# Editing a minibinder against a RES domain-containing protein

The target was a bacterial RES domain-containing protein, and the sequence used may represent just one domain of it.

Target sequence: MLTVWRVVTERYADTAFSGEGARLYGGRWNPKGVAMVYTAHTQSLALLEMLVQDSPLRAHYVMIPARFPERIVERIDPAGLPADWRDISARGELQQVGATWSQTGTSAVLAVPSAVVPAESNYLINPHHADFVHVEIGAREEWLTDPRLLRRAATPE

Starting minibinder, 82 residues: SEEAKKKLKEIIKKLKNDEDAYEELKELHDEVGVDGIMELFAEFDVDGKEIVLLMIKLLKKKGDEELLEEFQDAPFDYFNQF

The site on the target combined loops, strands and helices. It offered the aromatic rings of Y12 and Y25, nonpolar surface at M50 and P56, and positive charges at R11 and R58. The binder faced it mainly with helix 3, helix 5 and its C-terminal loop.

All structures and outcomes here were computed by prediction, not measured in an assay. Each round made one edit to the running best, initially the starting design, and was judged against it.

## Round 1: M38Q

In binder helix 3, M38 lay against target Y25 and shared a backbone hydrogen bond with it. With M38Q, the binder was expected to bind far less tightly.

Glutamine kept both contacts, but binder A42 lost its packing against target Y25, and binder D35 its packing against target Y12. A polar amide may have suited this aromatic surface less well than methionine did. M38 stayed.

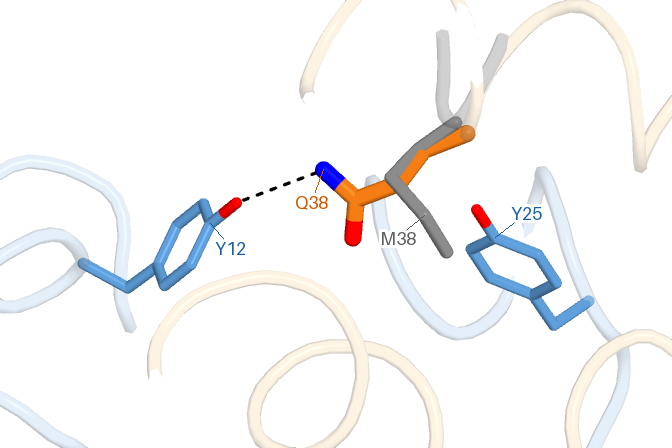
M38Q near target Y12 and Y25, with the old side chain in gray, the new one in orange and target residues in blue. In every panel, a dashed line is a polar contact in that particular model; some don't hold up in repeat predictions, and the text doesn't count them.

## Round 2: F76V

Binder F76, in helix 5, rested on target S55 and P56. The F76V change was predicted to help binding.

Valine instead met target V8, M50 and Y61, while binder I56 gained contact with target P56. The smaller side chain probably fitted this nonpolar patch well enough to offset the loss of hydrogen bonds between binder D77 and target T9. F76V was carried forward.

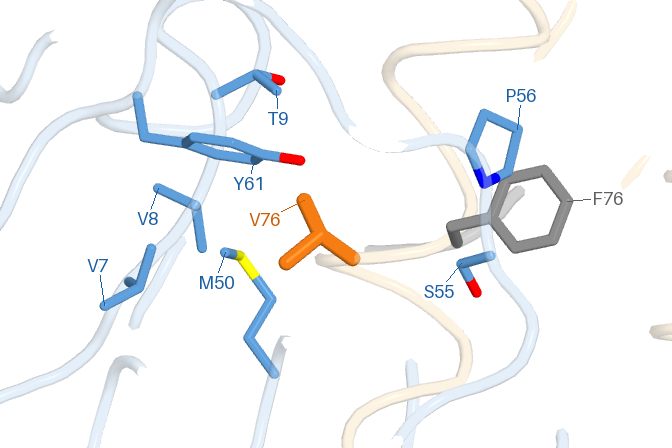
F76V among target V8, M50, S55, P56 and Y61.

## Round 3: K49T

From binder helix 4, K49 hydrogen-bonded to target Q53 and lay against D54. Introducing K49T left the predicted affinity about the same.

Threonine only grazed target D54, and the hydrogen bond was gone, which suggested that the lysine's contacts added little. Polar contacts often gain little over the same groups' interactions with water. The edit was not kept.

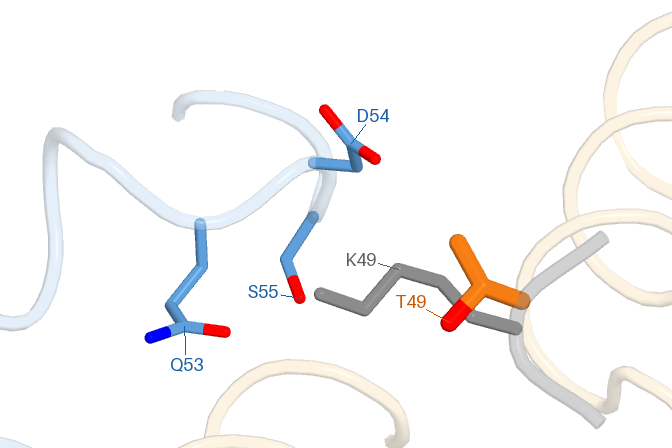
K49T beside target Q53, D54 and S55.

## Round 4: D77F

Binder D77, in helix 5, formed a salt bridge with target R6 and touched Y12. For the binder carrying D77F, the modelled association was favored over that of the running best.

Phenylalanine packed against target Y12 and A16, and binder P75 reached target S55. Burying a ring there apparently outweighed the lost charge pair. D77F joined F76V in the running best.

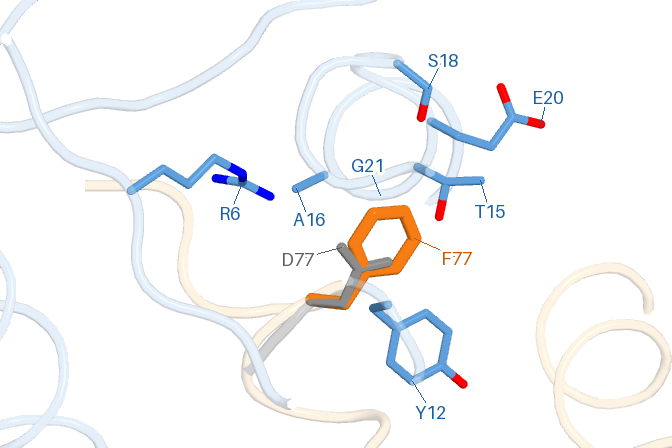
D77F with target R6, Y12, A16 and E20.

## Round 5: F79V

The ring of binder F79, also in helix 5, leaned on target Y25. Once F79V was in the sequence, the computed affinity was much lower.

Valine touched target G21 and Y25, but the binder shifted and its D35 lost hold of target Y12. A short, branched side chain probably could not reach the tyrosine from the original placement. F79 was retained.

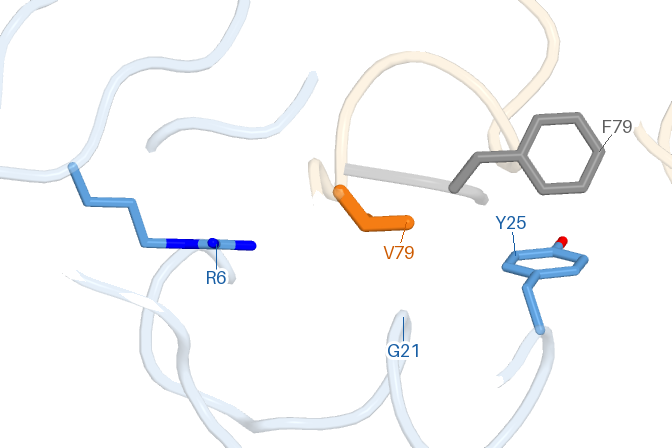
F79V near target R6, G21 and Y25, with the old binder laid onto the new pose.

## Round 6: N80Y

In the binder's terminal loop, N80 contacted target M50. With N80Y, the binder was expected to bind much more weakly.

Tyrosine lay against target Y25, G26 and G27 instead. The binder moved, losing the backbone hydrogen bond between its M38 and target Y25. The ring may have been too bulky for the space asparagine occupied, and the edit was dropped.

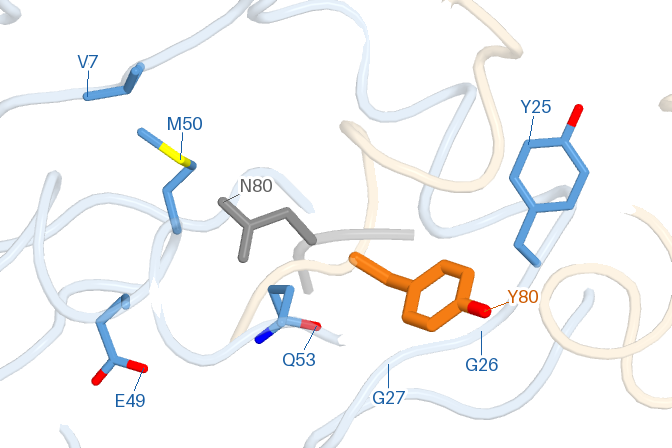
N80Y among target Y25, G26, G27 and M50.

## Round 7: F41L

Binder F41, in helix 3, packed against target Y25. The F41L change helped binding in the prediction.

Leucine itself only brushed that tyrosine, but neighboring binder A42 gained a backbone hydrogen bond to it, and binder E69 formed a salt bridge with target R58. Removing bulk plausibly let the helix settle more favorably. F41L was carried forward with F76V and D77F.

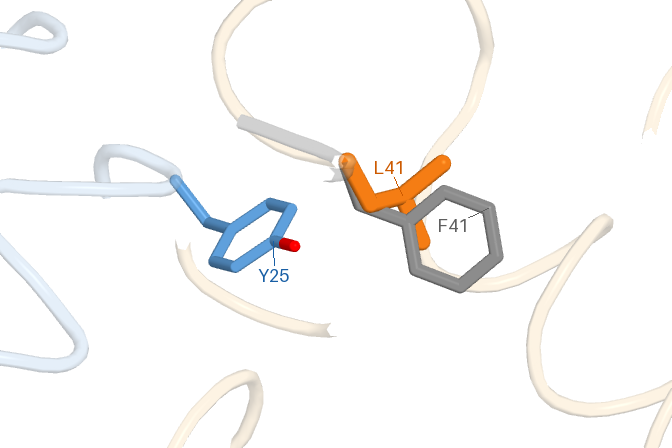
F41L beside target Y25.

## Round 8: Y78E

From binder helix 5, Y78 spanned target Y12, G21, L24 and Y25. Introducing Y78E sharply lowered the predicted affinity.

In an altered pose, glutamate hydrogen-bonded to the side chain and backbone of target T9 and still touched Y12. Those bonds apparently could not replace an aromatic ring bridging both target tyrosines. Y78 stayed.

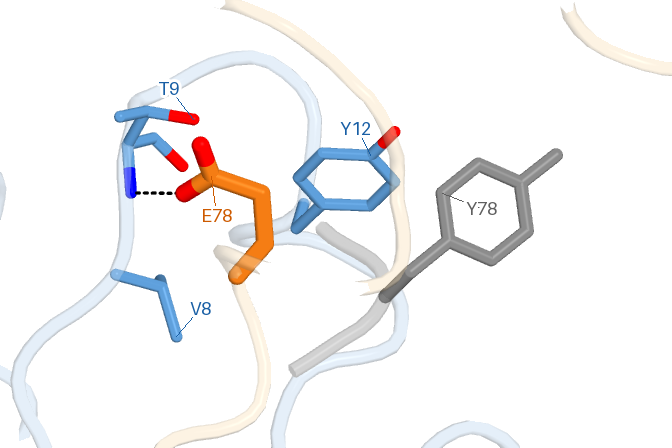
Y78E near target V8, T9 and Y12, with the old binder superimposed on the new pose.

## Round 9: F79L

Binder F79 still rested on target Y25 in the running best. For the binder carrying F79L, the modelled association was on par with that design's.

Leucine kept the tyrosine contact without displacing the binder. Set beside the valine result, this suggested that the position needed nonpolar reach more than aromaticity. The running best was unchanged.

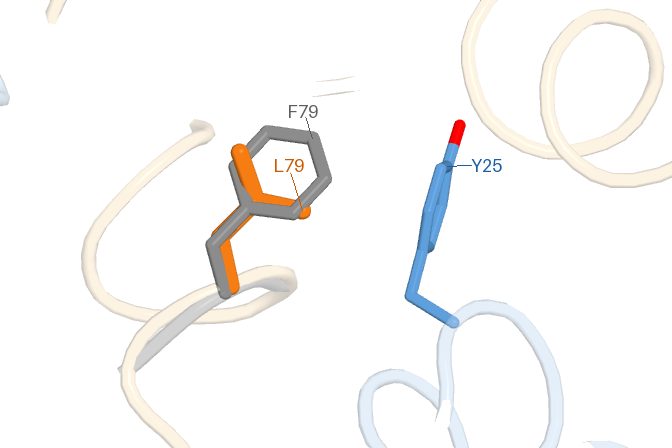
F79L beside target Y25.

## Round 10: D73S

Binder D73, in helix 5, made salt bridges with target R11 and R58 and a backbone hydrogen bond with T9. Once D73S was in place, the computed affinity was far lower.

Serine made only glancing contact with the arginines, and the binder changed position. The carboxylate had probably anchored the helix between these positive charges, which a short, neutral side chain could not do. D73 was retained.

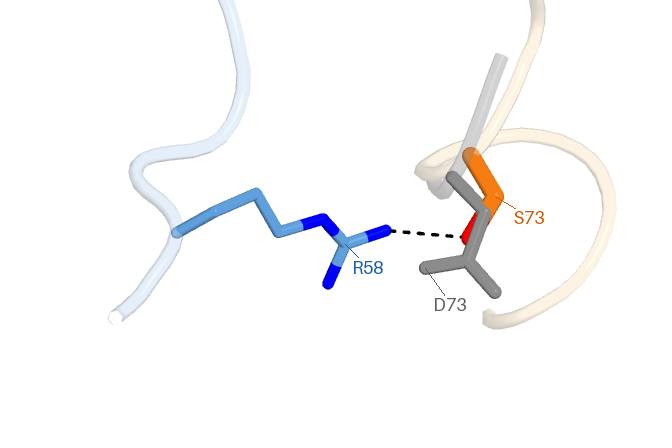
D73S near target R58, with the old binder laid onto the new pose.

## Round 11: Q81I

In the binder's terminal loop, Q81 fitted against target A22, G27 and Y38, and its backbone hydrogen-bonded to that of target R28. With Q81I, the binder was expected to bind far less tightly.

Isoleucine kept the packing partners, but the backbone bond disappeared and the pose changed. Branching close to the main chain may have disfavored the loop shape that the bond required. The edit was set aside.

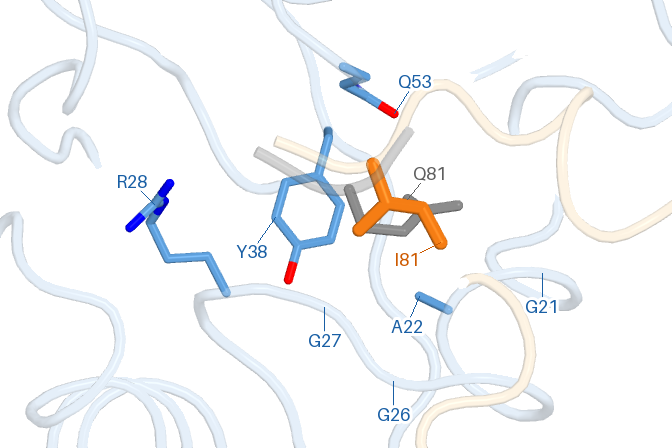
Q81I among target A22, G27, R28 and Y38.

## Round 12: I51T

Binder I51, in helix 4, had no consistent contact with the target. The I51T change was predicted to be neutral for binding.

Threonine found no steady partner either, although binder K49 traded packing for a salt bridge with target D54. Position 51 probably mattered little because it lay outside the interface. The edit was not kept.

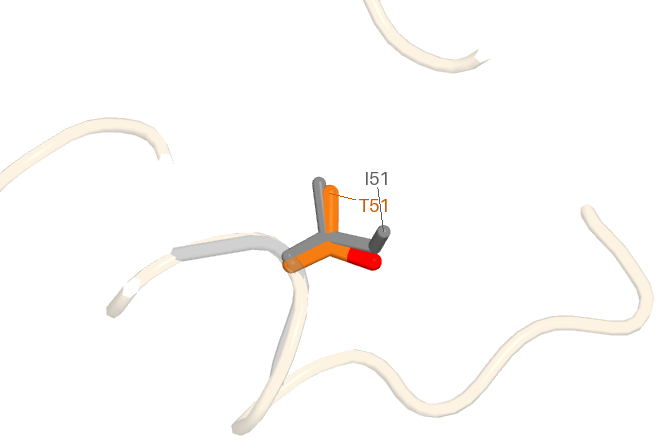
I51T, with no target residue close enough to be drawn.

## Round 13: F79S

This edit replaced binder F79, the helix 5 ring lying on target Y25, with serine. Introducing F79S greatly lowered the predicted affinity.

Serine touched target G21 rather than Y25. The binder slid, and its A42 lost the backbone hydrogen bond to that tyrosine. Like valine, and unlike leucine, serine seemed too short to support the original pose, and it was polar as well. F79 stayed.

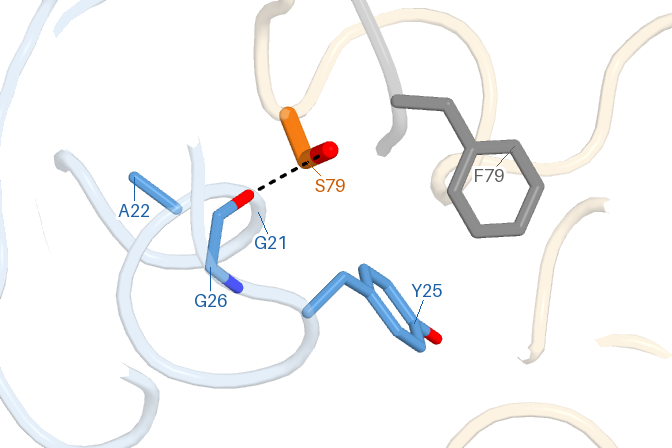
F79S near target G21, A22, Y25 and G26.

## Round 14: D35E

In binder helix 3, D35 lay against target Y12 and hydrogen-bonded to it. For the binder carrying D35E, the modelled association roughly matched that of the running best.

Glutamate preserved both interactions, presumably because its flexible chain absorbed the extra length. The running best kept D35.

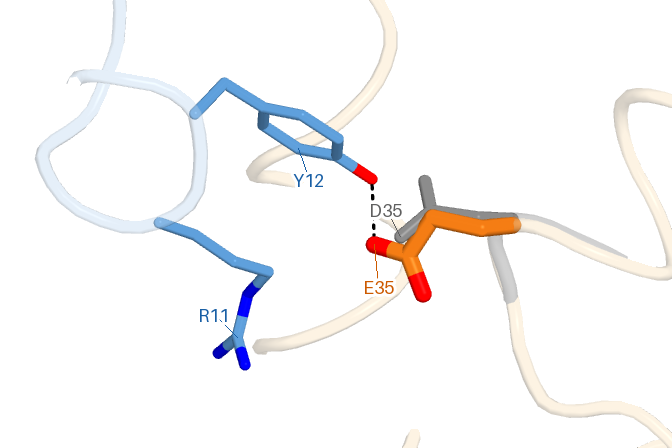
D35E beside target R11 and Y12.

## Round 15: D35V

Here binder D35, with its hydrogen bond and packing against target Y12, was exchanged for a nonpolar residue. Once D35V was in the sequence, the computed affinity was essentially unchanged.

Valine scarcely reached the tyrosine and could not supply the hydrogen bond. That contact therefore seemed dispensable, and its loss in earlier rounds was more likely a symptom of movement than the cause of those outcomes. The edit was not kept.

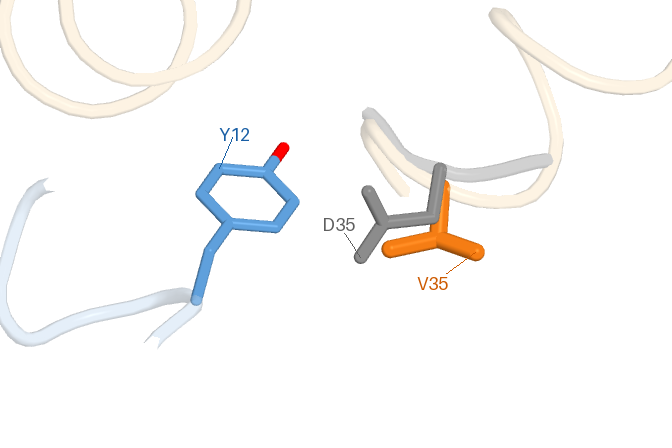
D35V beside target Y12.

## Round 16: F44Y

Binder F44, in the loop after helix 3, made only marginal contact with target K32. With F44Y, the binder was expected to bind much less tightly.

The new residue formed a backbone hydrogen bond with target K32, while binder P75 lost contact with target P56, and binder Y78 with target G21. These small changes did not explain so large an effect. F44 was retained.

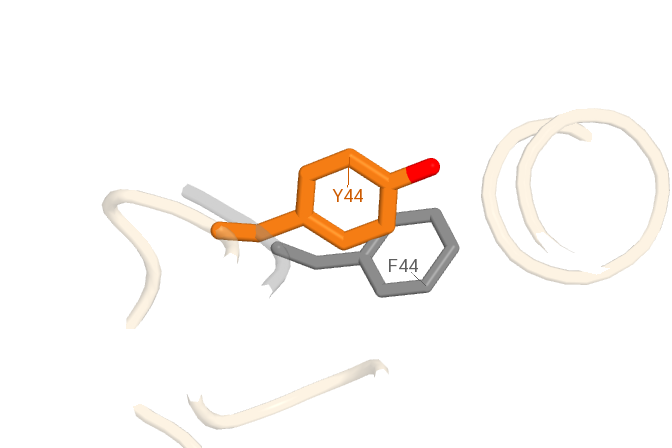
F44Y, with no target residue near enough to be shown.

## The design carrying F41L, F76V and D77F

The best design overall was the one from round 7. It ranked far above the starting design, and its interface was predicted with confidence.

Final sequence: SEEAKKKLKEIIKKLKNDEDAYEELKELHDEVGVDGIMELLAEFDVDGKEIVLLMIKLLKKKGDEELLEEFQDAPVFYFNQF

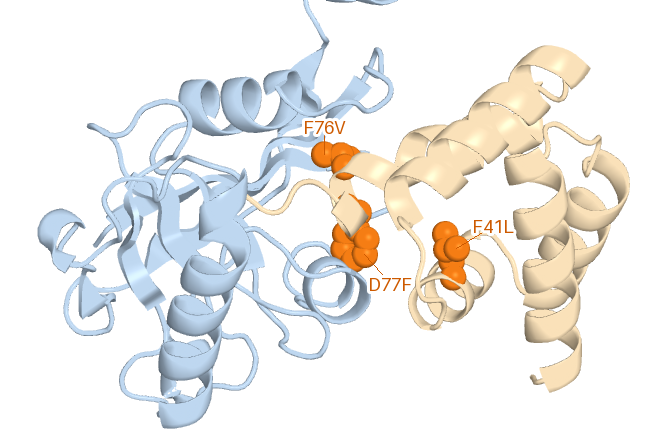
The whole final complex, with the target in pale blue, the binder in pale orange and the side chains changed by F41L, F76V and D77F as orange spheres.

## What this target wants from a binder

The predictions favored nonpolar cover for target Y12 and Y25. In the binder, that meant aromatic rings at 77 and 78, methionine over glutamine at 38, and phenylalanine or leucine at 79. Larger was not always better, since valine at 76, against target M50, and leucine at 41 were both preferred to phenylalanine.

Among polar residues, the predictions favored an acidic binder D73 between target R11 and R58, and binder Q81 with its backbone paired to target R28. Binder positions 35, 49 and 51 tolerated the replacements tried.

The binder changes to avoid, on these predictions, were a short side chain at 79, glutamate at 78, serine at 73, isoleucine at 81 and tyrosine at 44 or 80. Most of these shifted the whole binder, so the favored side chains were those that fitted their own patch while leaving the rest of the interface in place.